# Mutating an antibody Fv against a Pedobacter lipocalin-like protein

The surface this antibody covers is mostly β-strand, rich in aspartate and glutamate, with a patch of isoleucine and tyrosine. It belongs to a lipocalin-like domain-containing protein from Pedobacter. All structures and binding effects here are computed rather than measured, and may be mistaken.

Target: MKKALLILFVAVASLTACKKDPEDKLQGRWNLTKAYFVESTNGTKTSEHNETYEKGDLYVVFDGNKISVYEDGELDDNGTFTATGNSITIKSNNGEEETNQLRWNSKKEFVITSEGTDVIGNTTYVYKSEMTFNKD

Starting Fv: VH: EVQLVQSGAEVKKPGESLKISCKGSGYTVDQYYIGWVRQMPGKGLEWMGIINPEYSAARYSPSFQGQVTISADKSISTAYLQWSSLKASDTAMYYCARLFEFYPAFLFWGQGTLVTVSS VL: DIQMTQSPSSLSASVGDRVTITCRASQSRRGNYNWYQQKPGKAPKLLIYAVYRLLSGVPSRFSGSGSGTDFTLTISSLQPEDFATYYCQQARISKTTFGQGTKVEVK

The predicted pose of the binder on its target:
């Protein structure tokens, strides 16, 4: 639903089936290390942007079914999560939920992707982000 | 085509309550965050908070936590900003604004609601 | 919390001038810096998002740049309609800070 809200901050998401055991793979602390953003306008890529991050700039902690997001060493959000092999669903303690696509590059690296669309006049913007996390 | 239409100007006395509104149209209202921004006379923009209308999930600037209530009724595409007891220092222009679906920037803005609180 | 400090707070300029406005963040947060224009009696409008990306319909004389904690809005050749107040913003969904504003006045 609101897939575009996870740029530099973990948003929250809905329920998923517990038929896979990816929650165990997520356990522990994961640092944001890269972000990749692509913008398309009316079907044509118009920009792309890469950012790199140092350990501790932004990290997430998965503990059982709980998730906590830290930025600059401060707790930024917390809640609960579920996951499948290709998605993660986060429910923030404020009641907000969000599901994002999850892709594994290795046992120690996963990518969260988001896509959103807006229209301004006759221009359709499509935004895609890839946020890469590495195990601490 | 996207529009945010705010309720009209208000003149109030200290201690009175107030609820102002921001009605959205031209988009799927529960897909987008709505933020509230204060501008005191002659001053800059101040972020007050934001709401996800789908879940009625609000977050506040530390400066406004406990000072206002942000709420939404997605069935009528409307977000609200509310005070239980106004102060003279609440005299300001109040804007609502909608984010991009994906990016944290205020893409569409309401016309503003002037609130005047004087004794 | 992040503080955004704009410089200058005001400036006088003539049509055709190159105008540069800077914004300094108290802490670096990459990719989430935006610029807004506000004319008297009007709501703000978004000009630039993600540091340098021009919103559709914004004239190409506007540009954004910067990295780390220092960010710049540039108007390459000021036009009459550009006299306004400009705000930078460090933005996250859950937490956002505006700069105090820079008023660009006719000289």
């Amino acid at each position: 639903m609101k897939k575009a809200l996870l740029i530099l901050f973990v948003a929250v998401a809905s329920l998923t089936a517990c038929k896979k055991d990816p929650e165990d793979k997520l356990q522990g602390r994961w640092n944001l290390t890269k972000a990749y953003f692509v913008e398309s306008t009316n079907g044509t890529k118009t920009s792309e942007h890469n950012e790199t991050y140092e350990k501790g700039d932004l990290y997430v902690v998965f503990d059982g079914n709980k998730i906590s997001v830290y930025e600059d060493g401060e707790l930024d959000d917390n809640g609960t999560f579920t996951a499948t092999g290709n998605s993660i669903t986060i429910k923030s303690n404020n009641g907000e939920e969000e599901t994002n696509q999850l892709r594994w590059n290795s046992k120690k690296e996963f990518v969260i992707t988001s896509e959103g669309t807006d229209v301004i006049g006759n221009t359709t913007y499509v935004y895609k982000s890839e946020m890469t996390f590495n195990k601490d | 085509e996207v529009q945010l239409v705010q309720s009209g100007a208000e003149v109030k006395k200290p201690g009175e309550s107030l609820k102002i509104s921001c009605k959205g149209s031209g988009y799927t209202v529960d897909q987008y965050y709505i933020g509230w921004v204060r501008q005191m006379p002659g001053k800059g923009l101040e972020w007050m908070g934001i709401i996800n209308p789908e879940y009625s999930a609000a977050r506040y600037s530390p400066s406004f936590q406990g000072q206002v209530t942000i709420s939404a009724d997605k069935s009528i595409s409307t977000a609200y900003l509310q005070w239980s007891s106004l102060k003279a220092s609440d005299t300001a222009m109040y804007y609502c604004a909608r984010l991009f679906e994906f990016y944290p920037a205020f893409l569409f803005w309401g016309q503003g609601t002037l609130v005047t609180v004087s004794s | 919390d992040i503080q955004m400090t704009q410089s200058p707070s005001s400036l006088s300029a003539s049509v055709g001038d190159r105008v540069t406005i800077t914004c300094r963040a108290s802490q670096s947060r990459r990719g989430n810096y935006n610029w807004y224009q506000q004319k008297p009696g009007k709501a703000p409008k978004l000009l630039i998002y993600a540091v340098y990306r021009l919103l559709s319909g914004v004239p190409s004389r506007f540009s954004g740049s910067g990295s780390g904690t220092d960010f710049t809005l540039t108007i390459s050749s000021l036009q009459p309609e550009d006299f306004a107040t400009y705000y930078c913003q460090q933005a996250r969904i859950s937490k956002t800070t505006f700069g105090q504003g820079t008023k660009v006045e006719v000289k």

Numbering runs sequentially along each chain. Binder residues are marked VH or VL, and unmarked residues are the target's. Each mutant is built on and compared with the template, the best design so far.

## VL G31->Q + VL I93->K

What do longer polar side chains do in CDR-L1 and CDR-L3?

They bring a predicted gain, and the mutant becomes the template. Neither old residue has a steady contact. In a shifted pose, VL Q31 hydrogen-bonds to H49 and lies against E51, while VL K93 forms a salt bridge with E98. Both plausibly help.

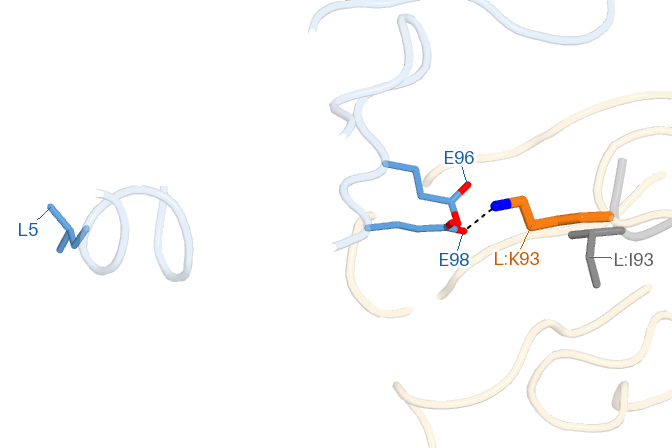
VL I93->K near L5, E96 and E98, with the old side chain gray, the new one orange and target residues blue. These views use one predicted model apiece and draw its polar contacts as dashes; some don't hold up in repeat predictions, and the text doesn't count them.

## VH E101->K + VH L107->V + VL N32->R

How does added positive charge fare?

The mutant comes out ahead in the prediction and is carried forward. VH K101 gives up a hydrogen bond to T117 but keeps the backbone bond to D118, and VL R32 adds a salt bridge with E71. VH V107 still touches I120, though no longer D118. Better charge matching is a likely reason.

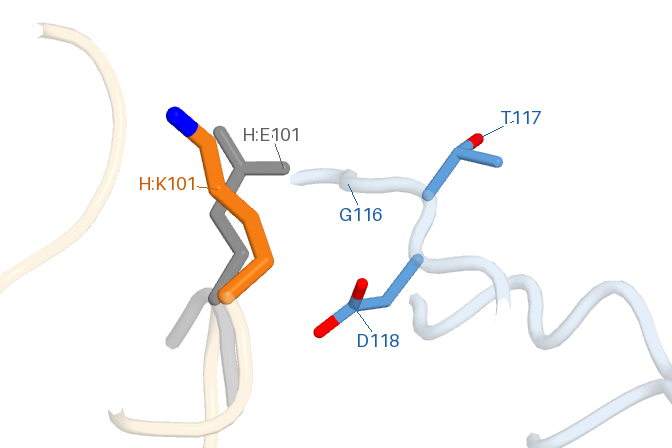
VH E101->K beside G116, T117 and D118.

## VH Y32->P + VH Y55->N + VH F100->L

What happens when three VH aromatics are replaced?

The predicted loss is large, so the template stays. VH P32 leaves D118, VH N55 only grazes the E96–E97 stretch that tyrosine covered, and VH L100 loses the ring's contacts with D118, I120, Y125 and Y127. The pose moves, probably for lack of this packing.

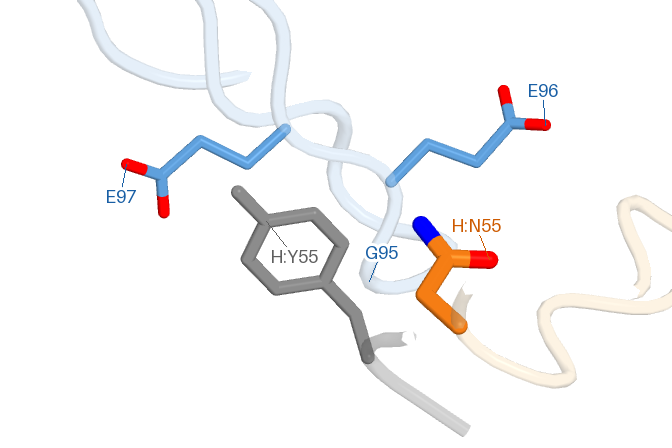
VH Y55->N beside G95, E96 and E97.

## VH A58->T + VH R98->G + VL K93->R

What follows from removing one arginine and adding another?

The mutant ranks worse and is dropped. VH T58 keeps the backbone bond to N94, and VL R93 still pairs with E98. VH G98 cannot form the salt bridge to D118, making it the likeliest cause.

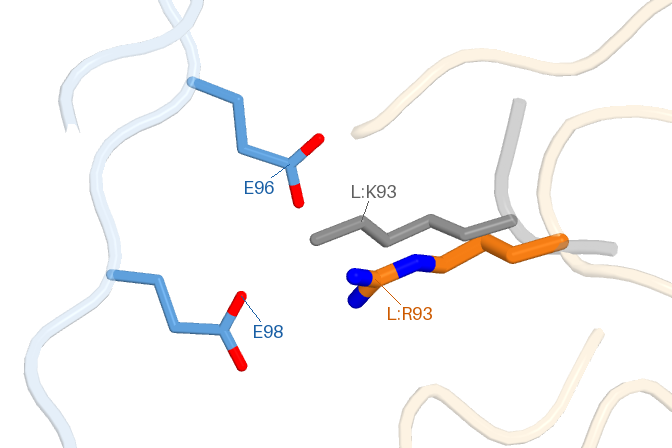
VL K93->R near E96 and E98.

## VH F100->G + VL S28->A + VL R29->M

What is the effect of trimming CDR-H3 while making CDR-L1 less polar?

It is computed to be strongly unfavorable. VH G100 abandons the patch around I120 and Y125, and the pose shifts. VL M29 touches D72 but cannot pair with its charge, while VL A28 loses only a faint contact. The missing ring and salt bridge probably both matter.

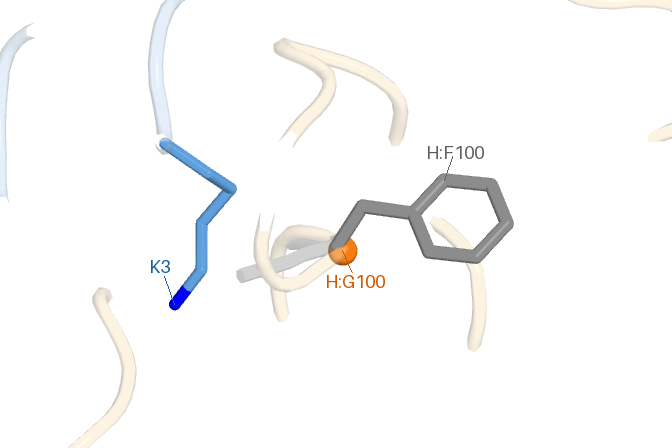
VH F100->G near K3, with the old binder laid onto the new pose.

## VH R59->K + VH F102->W + VL S28->N

How do chemically similar replacements perform?

They come out behind in the prediction. VH K59 keeps D77 but loses arginine's links to E96 and S92, and VL N28 makes no steady contact. VH W102 reaches E39 and Y125, yet the pose shifts and VH F100 loses Y125, perhaps crowded out by the larger ring.

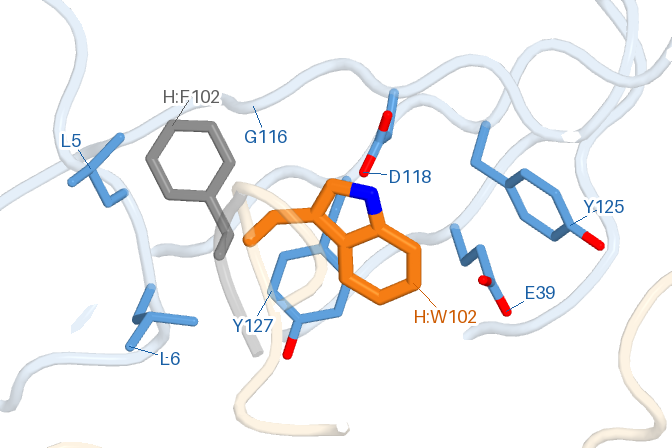
VH F102->W among target residues including E39, G116, Y125 and Y127.

## VH L99->F + VL L55->Y + VL S94->E

What do two rings and an acid contribute?

The predicted effect is strongly negative. VL Y55 loses leucine's contact with I120, VH F99 finds no steady partner, and the pose moves. VL E94 forfeits serine's hydrogen bonds to D76, which may repel it.

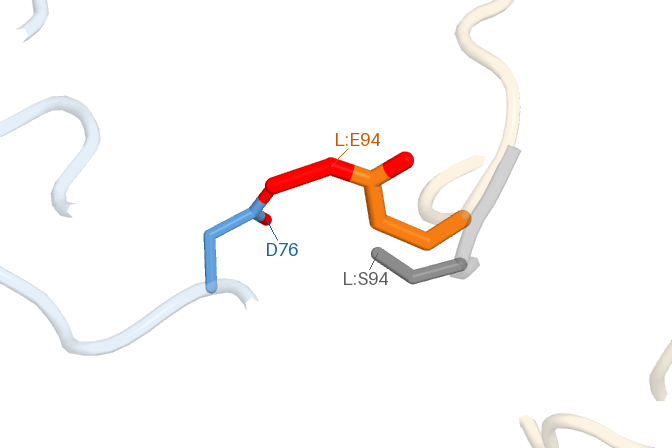
VL S94->E near D76.

## VH Y55->K + VL S56->K + VL S94->T

How are lysines in the two CDR2 loops and a threonine in CDR-L3 received?

The mutant ranks far worse. VH K55 touches G95 instead of E96 and E97, and neighboring CDR-H2 contacts vanish as the pose shifts. VL K56 loses the hydrogen bond to T123, while VL T94 keeps one of two to D76. Positive charge apparently cannot replace a close fit.

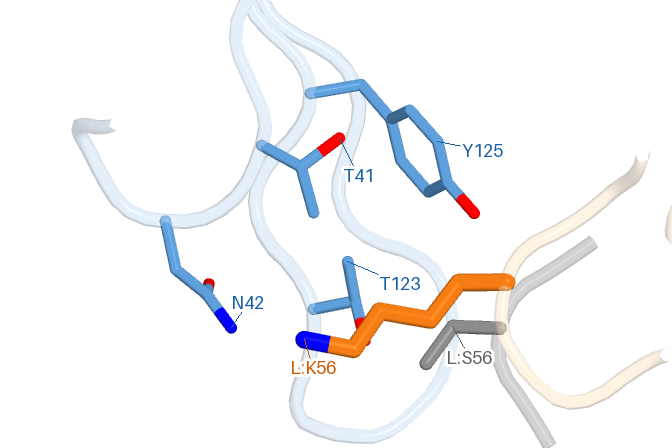
VL S56->K near T41, N42, T123 and Y125.

## VH Y32->H + VL R92->G + VL S94->H

What comes of two histidines and a glycine?

A predicted gain makes this the new template. VL H94 keeps serine's hydrogen bonds and adds packing against D76 and D77, which may help. However, VH H32 only brushes D118, and VL G92 surrenders salt bridges with E71, E74 and D76, so the contacts do not fully explain the result.

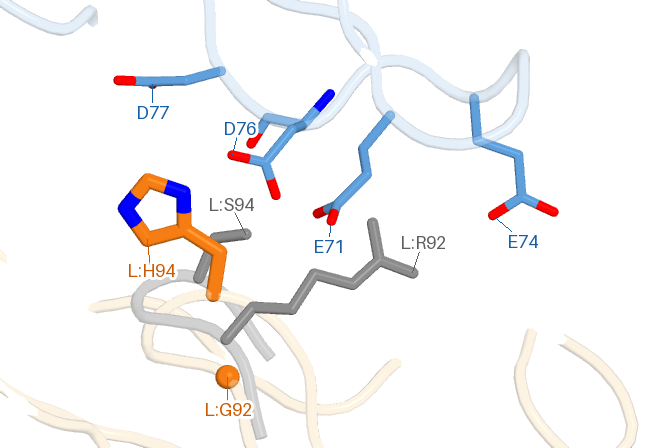
VL S94->H + VL R92->G near E71, E74, D76 and D77.

## VH Y33->F + VH N52->D + VH V107->I

How much do small chemical changes around E96 and I120 matter?

They produce a large predicted loss. VH Y33 and VH N52 both hydrogen-bond to E96. Phenylalanine lacks the hydroxyl, and aspartate puts a like charge beside the glutamate. Since VH I107 still touches I120, the changes at E96 are the probable cause.

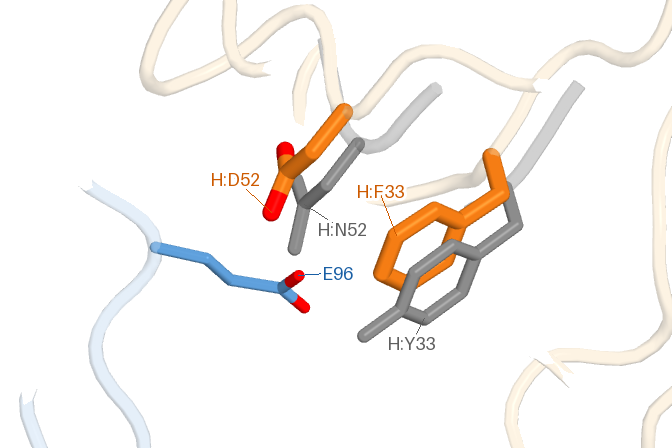
VH N52->D + VH Y33->F around E96.

## VH V29->F + VH F102->G + VL K95->R

What if one phenylalanine is added, another removed, and a lysine becomes arginine?

The mutant ranks better and becomes the template. VH position 29 has no steady contact either way, and VL R95 keeps the salt bridge to E74. VH G102 sheds most of the ring's packing, but VH K101 now lies against G116 and T117. Glycine may let the loop settle, though its effect is not isolated.

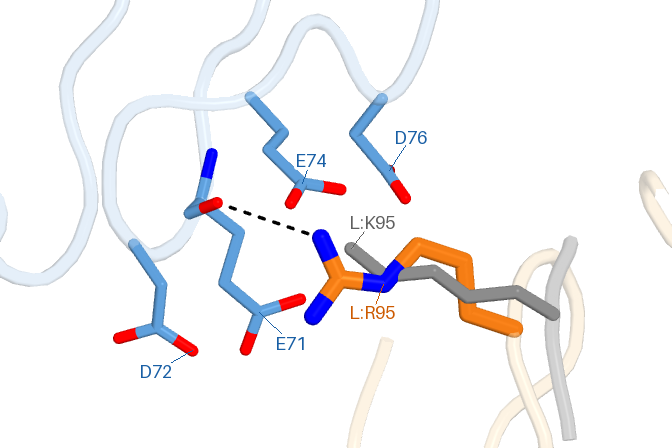
VL K95->R near E71, D72, E74 and D76.

## VH A58->P + VH P104->F + VL H94->N

What does losing a proline in one loop and gaining one in another do?

With the asparagine included, the prediction is about level, and the template stays. VH P58 keeps the backbone bond to N94, VH F104 has no steady contact, and VL N94 still hydrogen-bonds to D76. A salt bridge from VH R59 to E96 may offset contacts lost by VH K101.

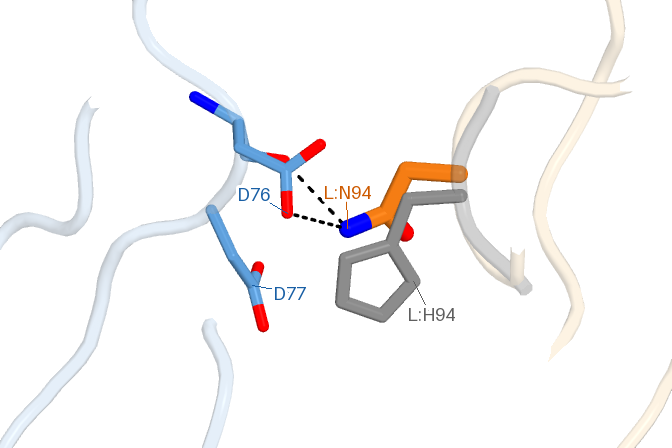
VL H94->N beside D76 and D77.

## VH R59->L + VH V107->Y + VL S56->H

How do leucine and two ring side chains suit these sites?

They are computed to be very unfavorable. VH L59 touches N94 but loses the salt bridge to D77, and VL H56 loses serine's bonds to T123 and Y125. VH Y107 still meets I120, but its bulk may be what displaces VL L55.

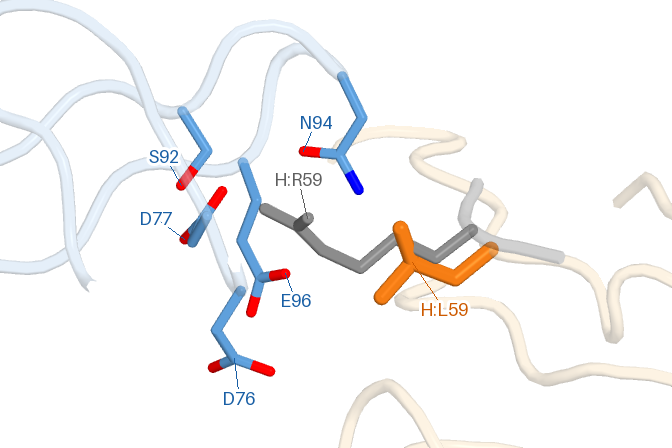
VH R59->L near D76, D77, S92, N94 and E96.

## VH R98->Y + VL R29->Y + VL Y49->L

What results when two arginines become tyrosines and a framework tyrosine becomes leucine?

The mutant falls far behind in the prediction, with a shifted pose. VH Y98 offers D118 a hydrogen bond in place of a salt bridge, VL Y29 leaves E71 and D72, and VL L49 loses E39. Weaker pairing with all these acids probably accounts for it.

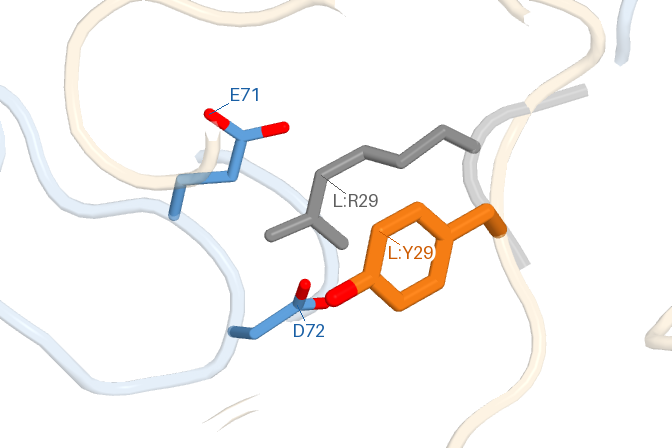
VL R29->Y near E71 and D72.

## VH F108->S + VL Y49->E

What do polar replacements for two rings do?

The predicted effect is large and negative. VH S108 leaves I120, and VL E49 sets a negative charge beside E39, where tyrosine made a hydrogen bond. The pose shifts and VH F100 loses I120 and Y125, suggesting that these rings support one another.

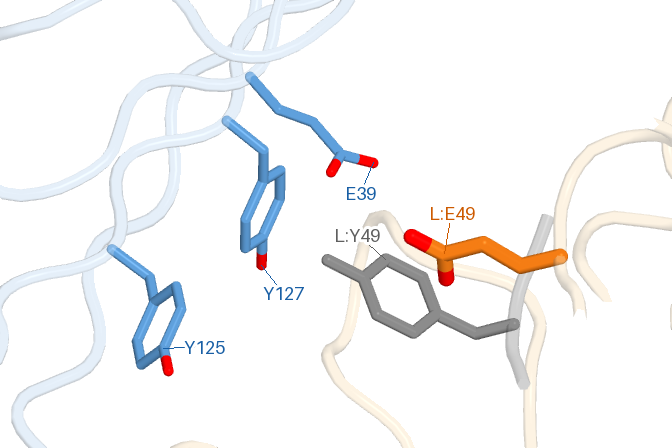
VL Y49->E near E39, Y125 and Y127.

## VH Y55->D + VH A58->P + VL Q31->E

How do two acids and a proline fare?

They rank much worse. VH P58 again keeps its bond to N94. VH D55 hydrogen-bonds to the E97 backbone but no longer packs on that residue, and VL E31 bonds to H49 but sits near the like charge of E51. Repulsion and the missing ring likely outweigh the new bonds.

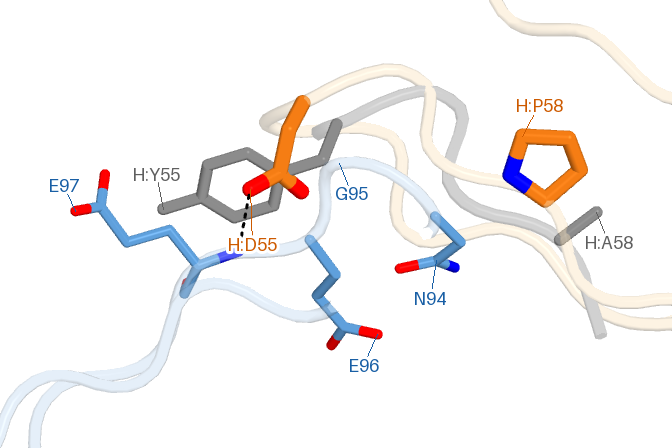
VH Y55->D + VH A58->P along N94, G95, E96 and E97.

## What does this target want from a binder?

The best design is the template completed by VH V29->F + VH F102->G + VL K95->R. It also retains VH H32, K101 and V107, and VL Q31, R32, G92, K93 and H94. It ranks far better than the start, with a confidently predicted interface.

Final Fv: VH: EVQLVQSGAEVKKPGESLKISCKGSGYTFDQHYIGWVRQMPGKGLEWMGIINPEYSAARYSPSFQGQVTISADKSISTAYLQWSSLKASDTAMYYCARLFKGYPAFVFWGQGTLVTVSS VL: DIQMTQSPSSLSASVGDRVTITCRASQSRRQRYNWYQQKPGKAPKLLIYAVYRLLSGVPSRFSGSGSGTDFTLTISSLQPEDFATYYCQQAGKHRTTFGQGTKVEVK

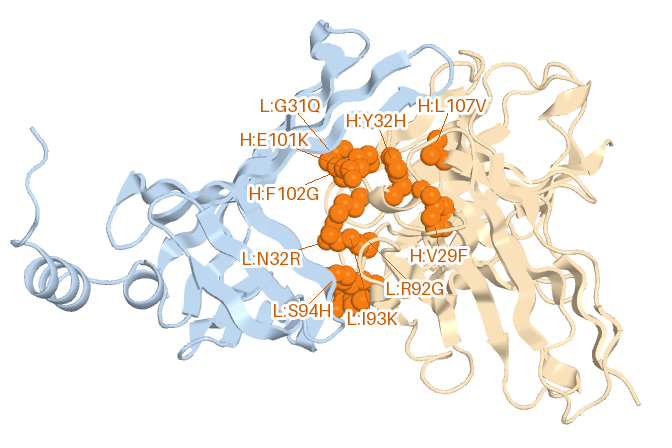
The final complex, with the target pale blue, the binder pale orange and side chains that differ from the start as orange spheres.

Because mutations came in groups, individual preferences are inferred. The predictions favor basic side chains placed at specific acids: VH R59 at D77, VH R98 at D118, VL R29 and VL R32 around E71 and D72, VL K93 at E98, and VL R95 at E74. They favor neutral hydrogen bonders too: VH Y33 and VH N52 at E96, VL Y49 at E39, VL S56 at T123, and histidine or asparagine at VL 94 for D76.

Packing is predicted to rest on the VH Y55 ring over E96 and E97, and on VH F100, VH V107, VH F108 and VL L55 around I120. The predictions argue against removing these rings, adding bulk to that cluster, or placing acids beside the target's carboxylates.